Minibinder design against the TnpV protein

An isoleucine on a helix of TnpV, a protein from Clostridia, was the landmark of this site, ringed in the starting model by tyrosines of an 80-residue minibinder. None of the binders described here was made or assayed; their structures and binding effects are all predictions.

Target sequence: MEKHIYDEKNGLSYTLCGDYYLPDLVLNEEEPTYGKYGMLRKQFLKEHRPIQYQNLLLSGKLTAHLNQIDQEVTEQVEVLMKQMAEKQGVNENLKRQDQMKWVRLMNNVKASAEEIVMREIVYV

Starting binder: GLSPEQYVPLINEAYARSRQLAARGDAVYEQLYGPGASLSEAERRALEREYYRLFREYQAVFRELLRLVREFKRAKAARQ

Predicted starting complex, target first:
């Protein structure tokens, strides 16, 4: 007997469980790979975009959306940090001269970049 | 309790109902946010109320579906 079948007449998929075919009860979703940005996006959707959040749940697309948002924020923060650090002179030369100052300034650059990117991508 | 055979059609019916509700929710979602949407404030509120109603009904049906699956598994285990 086939372990998985699709019934074209009713549009449902079934999995053999012992002697019985039961409908597949969960939608196929990506594995979660998101971190803090995806968690913040999820919270924002739940609080401020409830219908969008519910639709992502019903369609089985929530995890994919959160993974995508987290990746986009991570990428854009890195790009913006490099631009801001260069403009502010936070570079390898400064790191060699005063590592503690470099760390402090780079943390500030990161915090600023994160705020900008999250406002544009996460909190919309 | 019911036999495993008796749970199968109940599970299939509940699952089909949950998929119908999800599809209706998607249709309402497209009316709210799909391209070319041009809704008055009153129309938007009515569609939002409809979406929340569909979601609540979906949650209730899905909860019942999970209960039926647990009972099926218990009935199957008791036969063994």
């Amino acid at each position: 007997m086939e372990k998985h079948i699709y019934d074209e007449k009713n549009g449902l998929s079934y999995t053999l469980c012992g002697d019985y075919y039961l409908p597949d009860l969960v939608l196929n979703e990506e594995e979660p790979t998101y971190g803090k940005y995806g968690m913040l996006r999820k919270q924002f959707l739940k609080e401020h975009r409830p219908i969008q959040y519910q639709n992502l749940l019903l369609s089985g697309k929530l995890t994919a959306h959160l993974n995508q948002i987290d990746q986009e924020v991570t990428e854009q923060v890195e790009v913006l940090m490099k631009q801001m650090a260069e403009k502010q002179g936070v570079n390898e030369n400064l790191k060699r001269q005063d590592q503690m100052k470099w760390v402090r300034l780079m943390n500030n650059v990161k915090a600023s970049a994160e705020e900008i990117v999250m406002r544009e991508i996460v909190y919309v | 309790g019911l036999s495993p055979e008796q749970y199968v059609p109940l599970i299939n019916e509940a699952y089909a109902r949950s998929r119908q509700l999800a599809a209706r929710g998607d249709a309402v979602y497209e009316q709210l946010y799909g391209p070319g949407a041009s809704l008055s404030e009153a129309e938007r509120r009515a569609l939002e109320r409809e979406y929340y109603r569909l979601f609540r009904e979906y949650q209730a049906v899905f909860r019942e579906l999970l209960r039926l699956v647990r009972e099926f598994k218990r009935a199957k285990a008791a036969r063994q």

That isoleucine, target I51, belonged to a helical patch running from P50 to S59. A second patch of strands and loops included target L12, Y20, L22, P23 and L25. The binder laid two helices across both. Each step mutated the template, meaning the best binder up to that point.

Step 1 combined Y29→M in the first helix with F55→K in the second. Binder Y29 had rested against target I51, Q52 and N55, and F55 against target Q54 and L58. On the matter of this pair, predicted binding suffered badly, and the template stayed. The variant could not be placed reliably on the target. Losing two rings while bringing a charge near a leucine probably disrupted the packing, though neither mutation was tried alone.

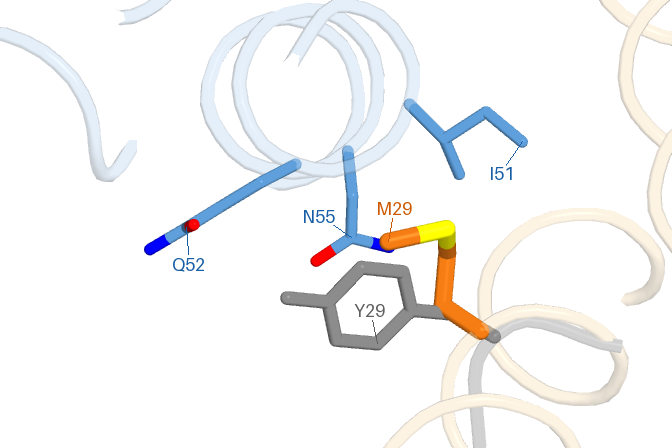
Y29→M laid onto the template's pose, with the old side chain in gray, the new one in orange and target I51, Q52 and N55 in blue. These views use one predicted model apiece and draw its polar contacts as dashes; the text counts only contacts that most of the models share.

Step 2 made Y51→R in the second helix, where the tyrosine had touched target I51 and N55 and hydrogen-bonded to the N55 backbone. When this mutation was applied, contact with the target was expected to weaken sharply, and it was dropped. No dependable complex emerged. A flexible, charged arginine was presumably a poor substitute for a flat ring against the isoleucine.

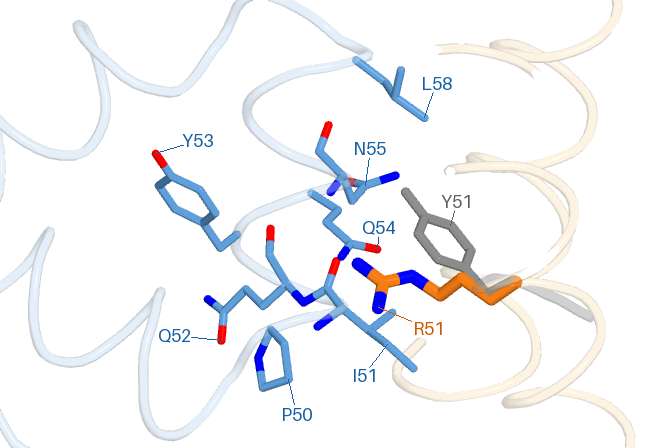
Y51→R laid onto the template's pose, beside target P50 through N55 and L58.

Step 3 paired Y29→N with F72→L. Binder Y29 had covered target I51, Q52 and N55, while F72, late in the second helix, had met target Y20 and L22. The sequence containing both was predicted to bind more loosely and was set aside. Its position on the target was uncertain. Each patch lost an aromatic partner to a smaller side chain, and either loss could have been responsible.

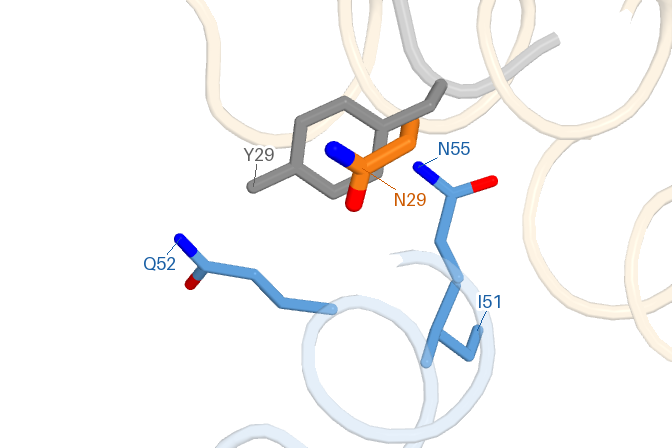
Y29→N with target I51, Q52 and N55.

Step 4 made Y51→F, removing the hydroxyl from the tyrosine that lay on target I51 and N55 and bonded to the N55 backbone. After this mutation, the computed affinity was higher, and the variant became the template. Binder F51 touched target Q54 and L58 as well as I51 and N55. The backbone bond was gone, as was a hydrogen bond from binder D26 to target N55. The less polar ring probably settled better between the isoleucine and leucine, outweighing both losses.

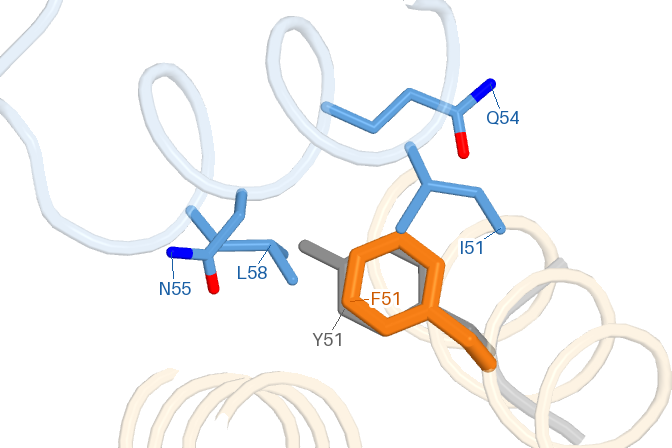
Y51→F with target I51, Q54, N55 and L58.

Step 5 made F51→W, enlarging the ring seated among target I51, Q54, N55 and L58. The predicted consequence was greatly weakened binding, so F51 stayed. The model gave no trustworthy arrangement of the two chains. The bulkier indole may have been hard to accommodate among the surrounding side chains.

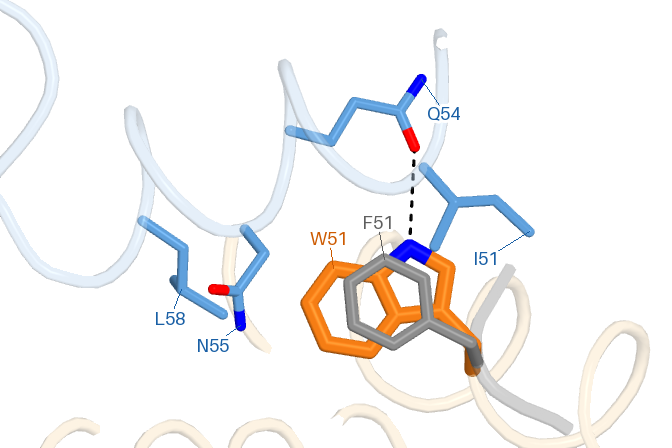
F51→W with target I51, Q54, N55 and L58.

Step 6 joined D26→Q in the first helix to F62→R in the second. Binder D26 had only grazed target N55, and F62 had lacked any consistent contact. As for these mutations, modelled binding improved, and both entered the template. Binder Q26 now leaned on target S59, and R62 brushed target L25. The longer, neutral glutamine may have bridged a gap that aspartate could not, while arginine offered hydrogen-bond donors near a target loop. Their contributions could not be separated.

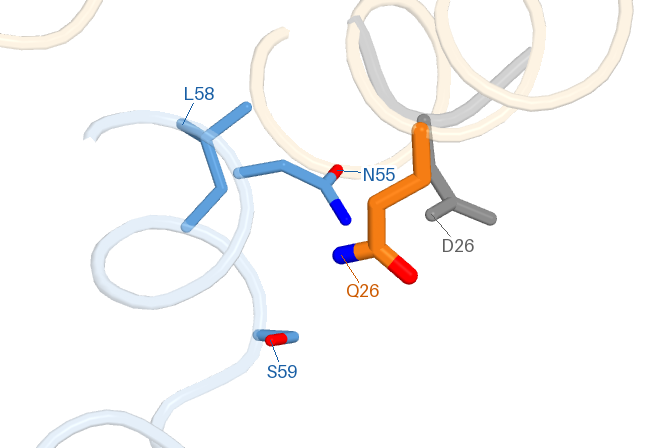
D26→Q with target N55, L58 and S59.

Step 7 introduced N12→V and Y15→H in the first helix. Binder N12 had skimmed target Y14 and P23. Binder Y15 had lain against target L12, P23, D24 and L25, with a hydrogen bond to the D24 backbone. With both applied, binding was expected to persist roughly unchanged, and the template was kept. Binder V12 was as peripheral as the asparagine, while H15 held target L12, P23 and L25 but lost D24. This suggested that the backbone bond was dispensable.

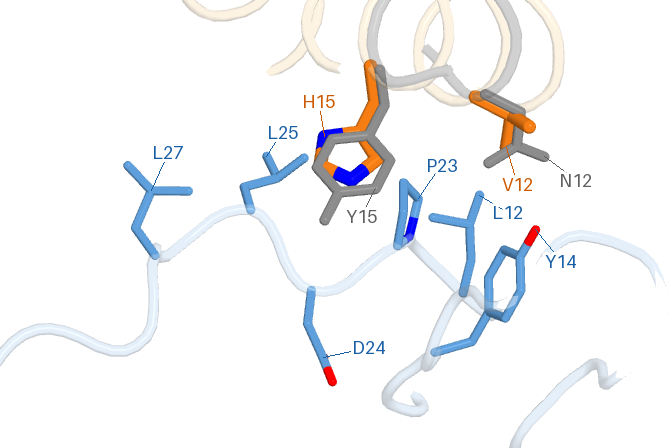
Y15→H and N12→V with target L12, Y14, P23, D24 and L25.

Step 8 made F51→I, replacing the ring that contacted target I51, Q54, N55 and L58. The sequence containing it was predicted to bind far more loosely and was discarded. No convincing bound structure was found. Hydrophobicity alone was apparently insufficient here, perhaps because a short, branched side chain lacked the reach and flat face of phenylalanine.

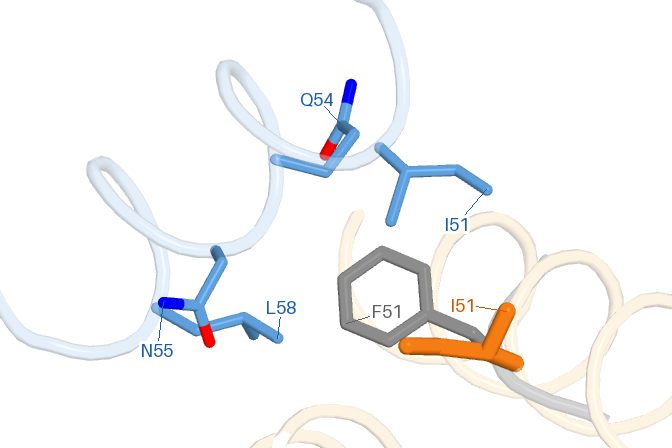
F51→I with target I51, Q54, N55 and L58.

Step 9 placed V8→M and Y33→L at opposite ends of the first helix, where V8 had touched target Y20 and Y33 had touched target I51. After these mutations, the predicted affinity was about the same, and neither was adopted. Binder M8 reached target L22 as well as Y20, but L33 made no lasting contact. Binder Y15 gained target Y14 while losing target L25 and its bond to the D24 backbone. The gains and losses may have cancelled.

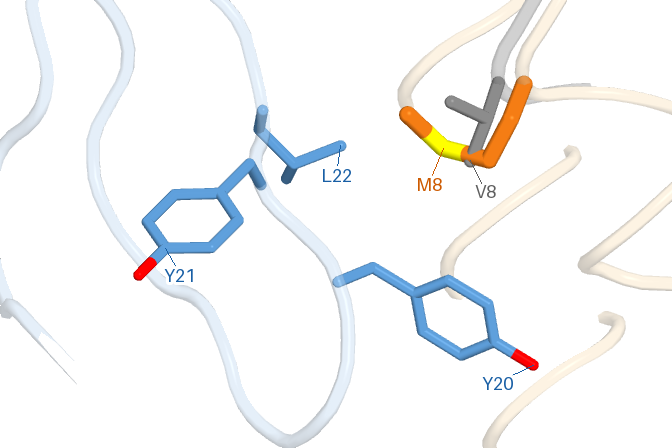
V8→M with target Y20, Y21 and L22.

Step 10 combined Y15→H with K76→L. Binder Y15 had engaged target L12, P23, D24 and L25, including the D24 backbone bond, and K76, near the end of the second helix, had lightly touched target C17 and G18. The computed consequence was strengthened binding, and both were carried forward. Binder H15 kept target L12 and P23, L76 settled on target G18, and F72 gained target C17, although E5 lost its hydrogen bond to target Y20. Leucine plausibly lay closer against the glycine-containing loop than a charged lysine could. Since Y15→H had brought no gain alongside N12→V, the leucine was the likelier contributor, but it was never tried alone.

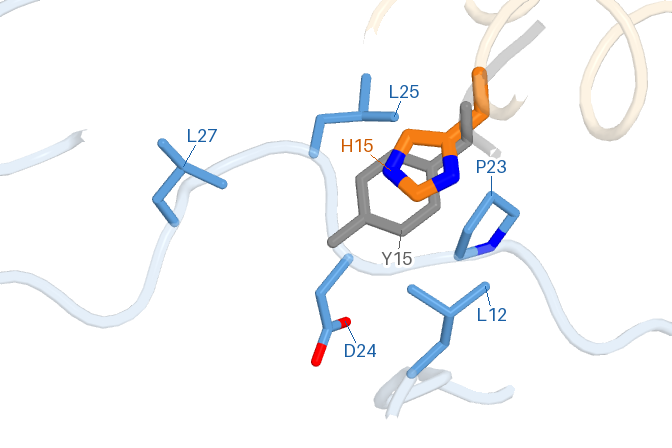
Y15→H with target L12, P23, D24 and L25.

Step 11 made N12→I and Y29→W. Binder N12 had faint contact with target Y14 and P23, and Y29 had spanned target I51, Q52 and N55. In this case predicted binding suffered severely, and the template stood. Binder I12 only grazed target P23, and W29 retained only target N55, although the bond from binder E5 to target Y20 returned. The lost packing on target I51 and Q52 seemed the likeliest cause, though a cost from binder I12 could not be excluded.

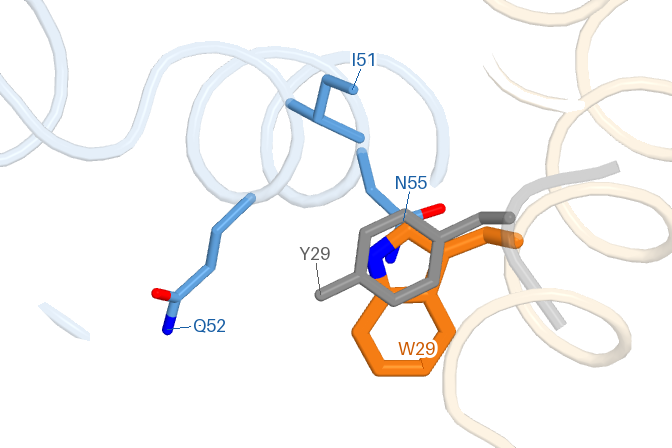
Y29→W with target I51, Q52 and N55.

Step 12 brought in Q26→Y and L76→D, at positions that had rested on target S59 and G18, respectively. When these were applied, contact with the target was expected to weaken, and both were rejected. Binder Y26 left target S59 for marginal contact with N55 and L58, and D76 merely skirted target G18 and Y20. A rigid ring may have been unable to follow glutamine's path, and aspartate probably preferred water to the loop surface.

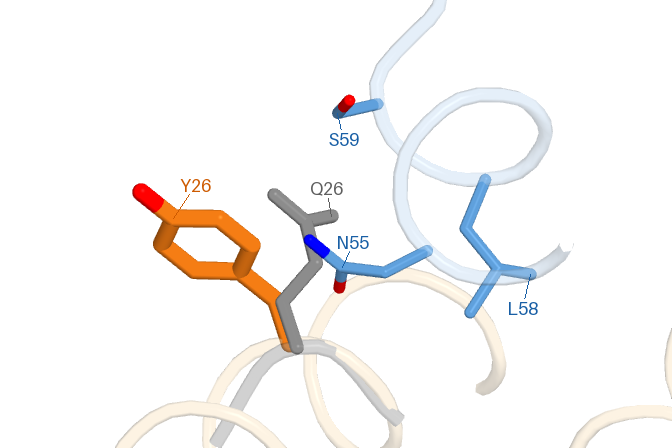
Q26→Y with target N55, L58 and S59.

Step 13 put L66→F and V69→F into the second helix. Both old residues had just reached target L25, and V69 had also brushed target L22. The sequence containing them bound with about the same predicted tightness, leaving the template in place. Both rings pressed on target L25, and F69 on target L22 too. Binder V8 also gained target L22, and E5 regained its bond to target Y20. These added contacts did not explain the flat result.

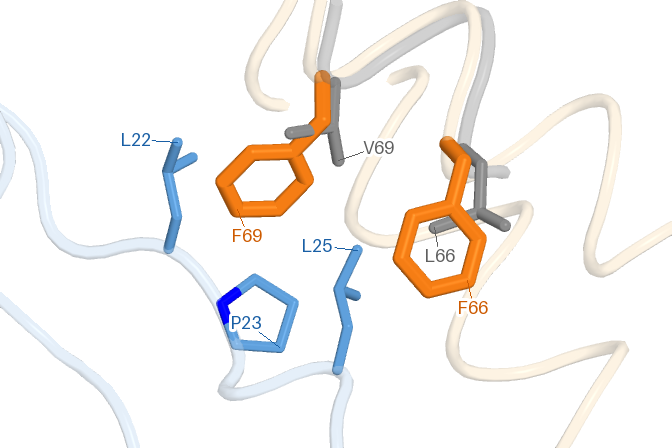
V69→F and L66→F with target L22, P23 and L25.

Step 14 paired I11→W with R62→M. Binder I11, in the first helix, had nestled against target L22 and P23, and in this template R62 hydrogen-bonded to the backbone of target L25. After these mutations, the modelled affinity was far lower, and neither was kept. The bound orientation was unresolved. Tryptophan may have crowded the strand, and methionine's side chain could not donate the hydrogen bond, so either could have contributed.

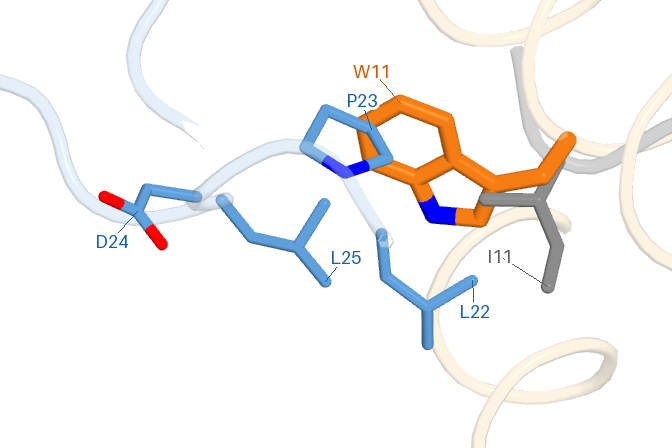
I11→W laid onto the template's pose, beside target L22, P23, D24 and L25.

Step 15 made L2→A and L66→R. Binder L2, in the opening loop, had no stable partner on the target, and L66 had scarcely met target L25. The expected consequence was essentially preserved binding, and the template was retained. Neither new residue made steady contact, suggesting that both positions lay outside the core of the interface.

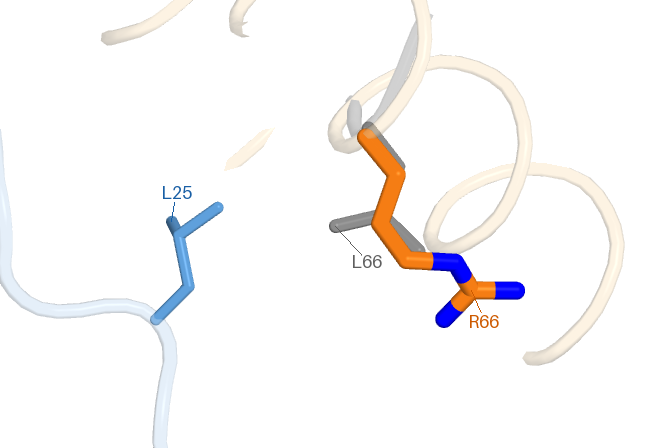
L66→R with target L25.

Step 16 combined F51→W with its neighbor Y52→R. Binder F51 had sat among target I51, Q54, N55 and L58, and Y52 against target I51 and Q54. On the matter of these mutations, predicted binding suffered, and they were not adopted. Binder W51 kept the phenylalanine's partners and added a hydrogen bond to target Q54, but R52 had no steady contact and Q26 lost target S59. The decline was milder than with F51→W alone, so removing the adjacent tyrosine may have made room for the indole at the expense of other packing.

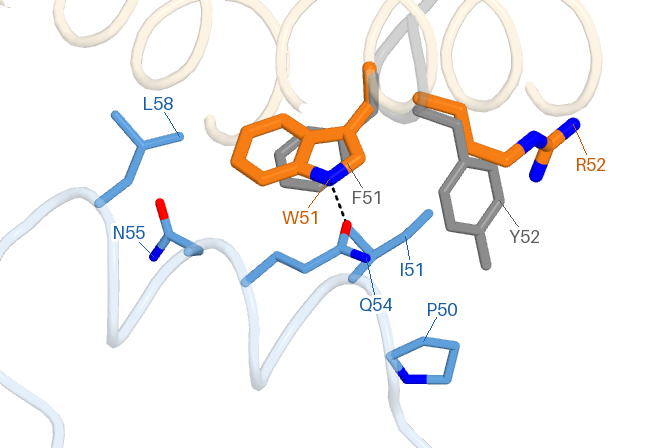
F51→W and Y52→R with target P50, I51, Q54, N55 and L58.

The best design overall was the template from step 10, carrying Y15→H, D26→Q, Y51→F, F62→R and K76→L. It was predicted to bind far better than the start, and its interface was modelled with confidence.

Final binder: GLSPEQYVPLINEAHARSRQLAARGQAVYEQLYGPGASLSEAERRALEREFYRLFREYQAVRRELLRLVREFKRALAARQ

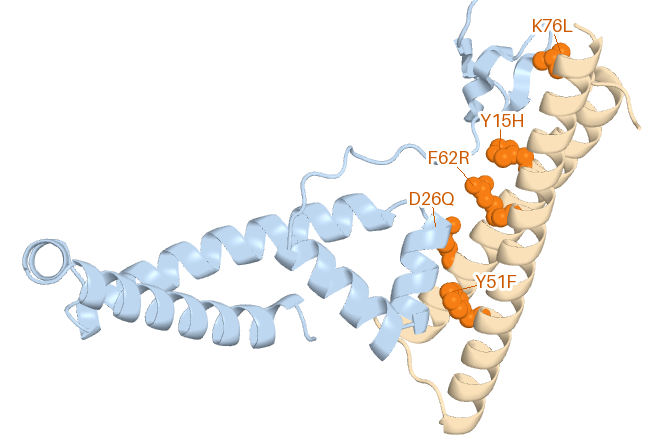
The whole final complex, with the target in pale blue, the binder in pale orange and the side chains that differ from the start as orange spheres.

At the target's helical patch, the predictions favored aromatic rings of the appropriate size. The clearest preference was phenylalanine at binder position 51, among target I51, Q54, N55 and L58. Tyrosine did less well there, and arginine, isoleucine and tryptophan did much worse. Binder Y29, Y52 and F55 completed that cluster, with neutral Q26 reaching target S59, although the evidence for these came from paired mutations.

Along the strands and loops, the favored design placed compact hydrophobic I11 on target L22 and P23, the H15 ring on target L12 and P23, aromatic F72 on target C17, Y20 and L22, and nonpolar L76 on target G18, with R62 donating a hydrogen bond to the backbone of target L25. The predictions disfavored variants that put a charge at binder position 51, 52, 55 or 76, or tryptophan at 11, 29 or 51. Extra bulk at binder positions 66 and 69 brought no predicted gain, and well-fitted packing generally appeared to matter more than keeping every hydrogen bond.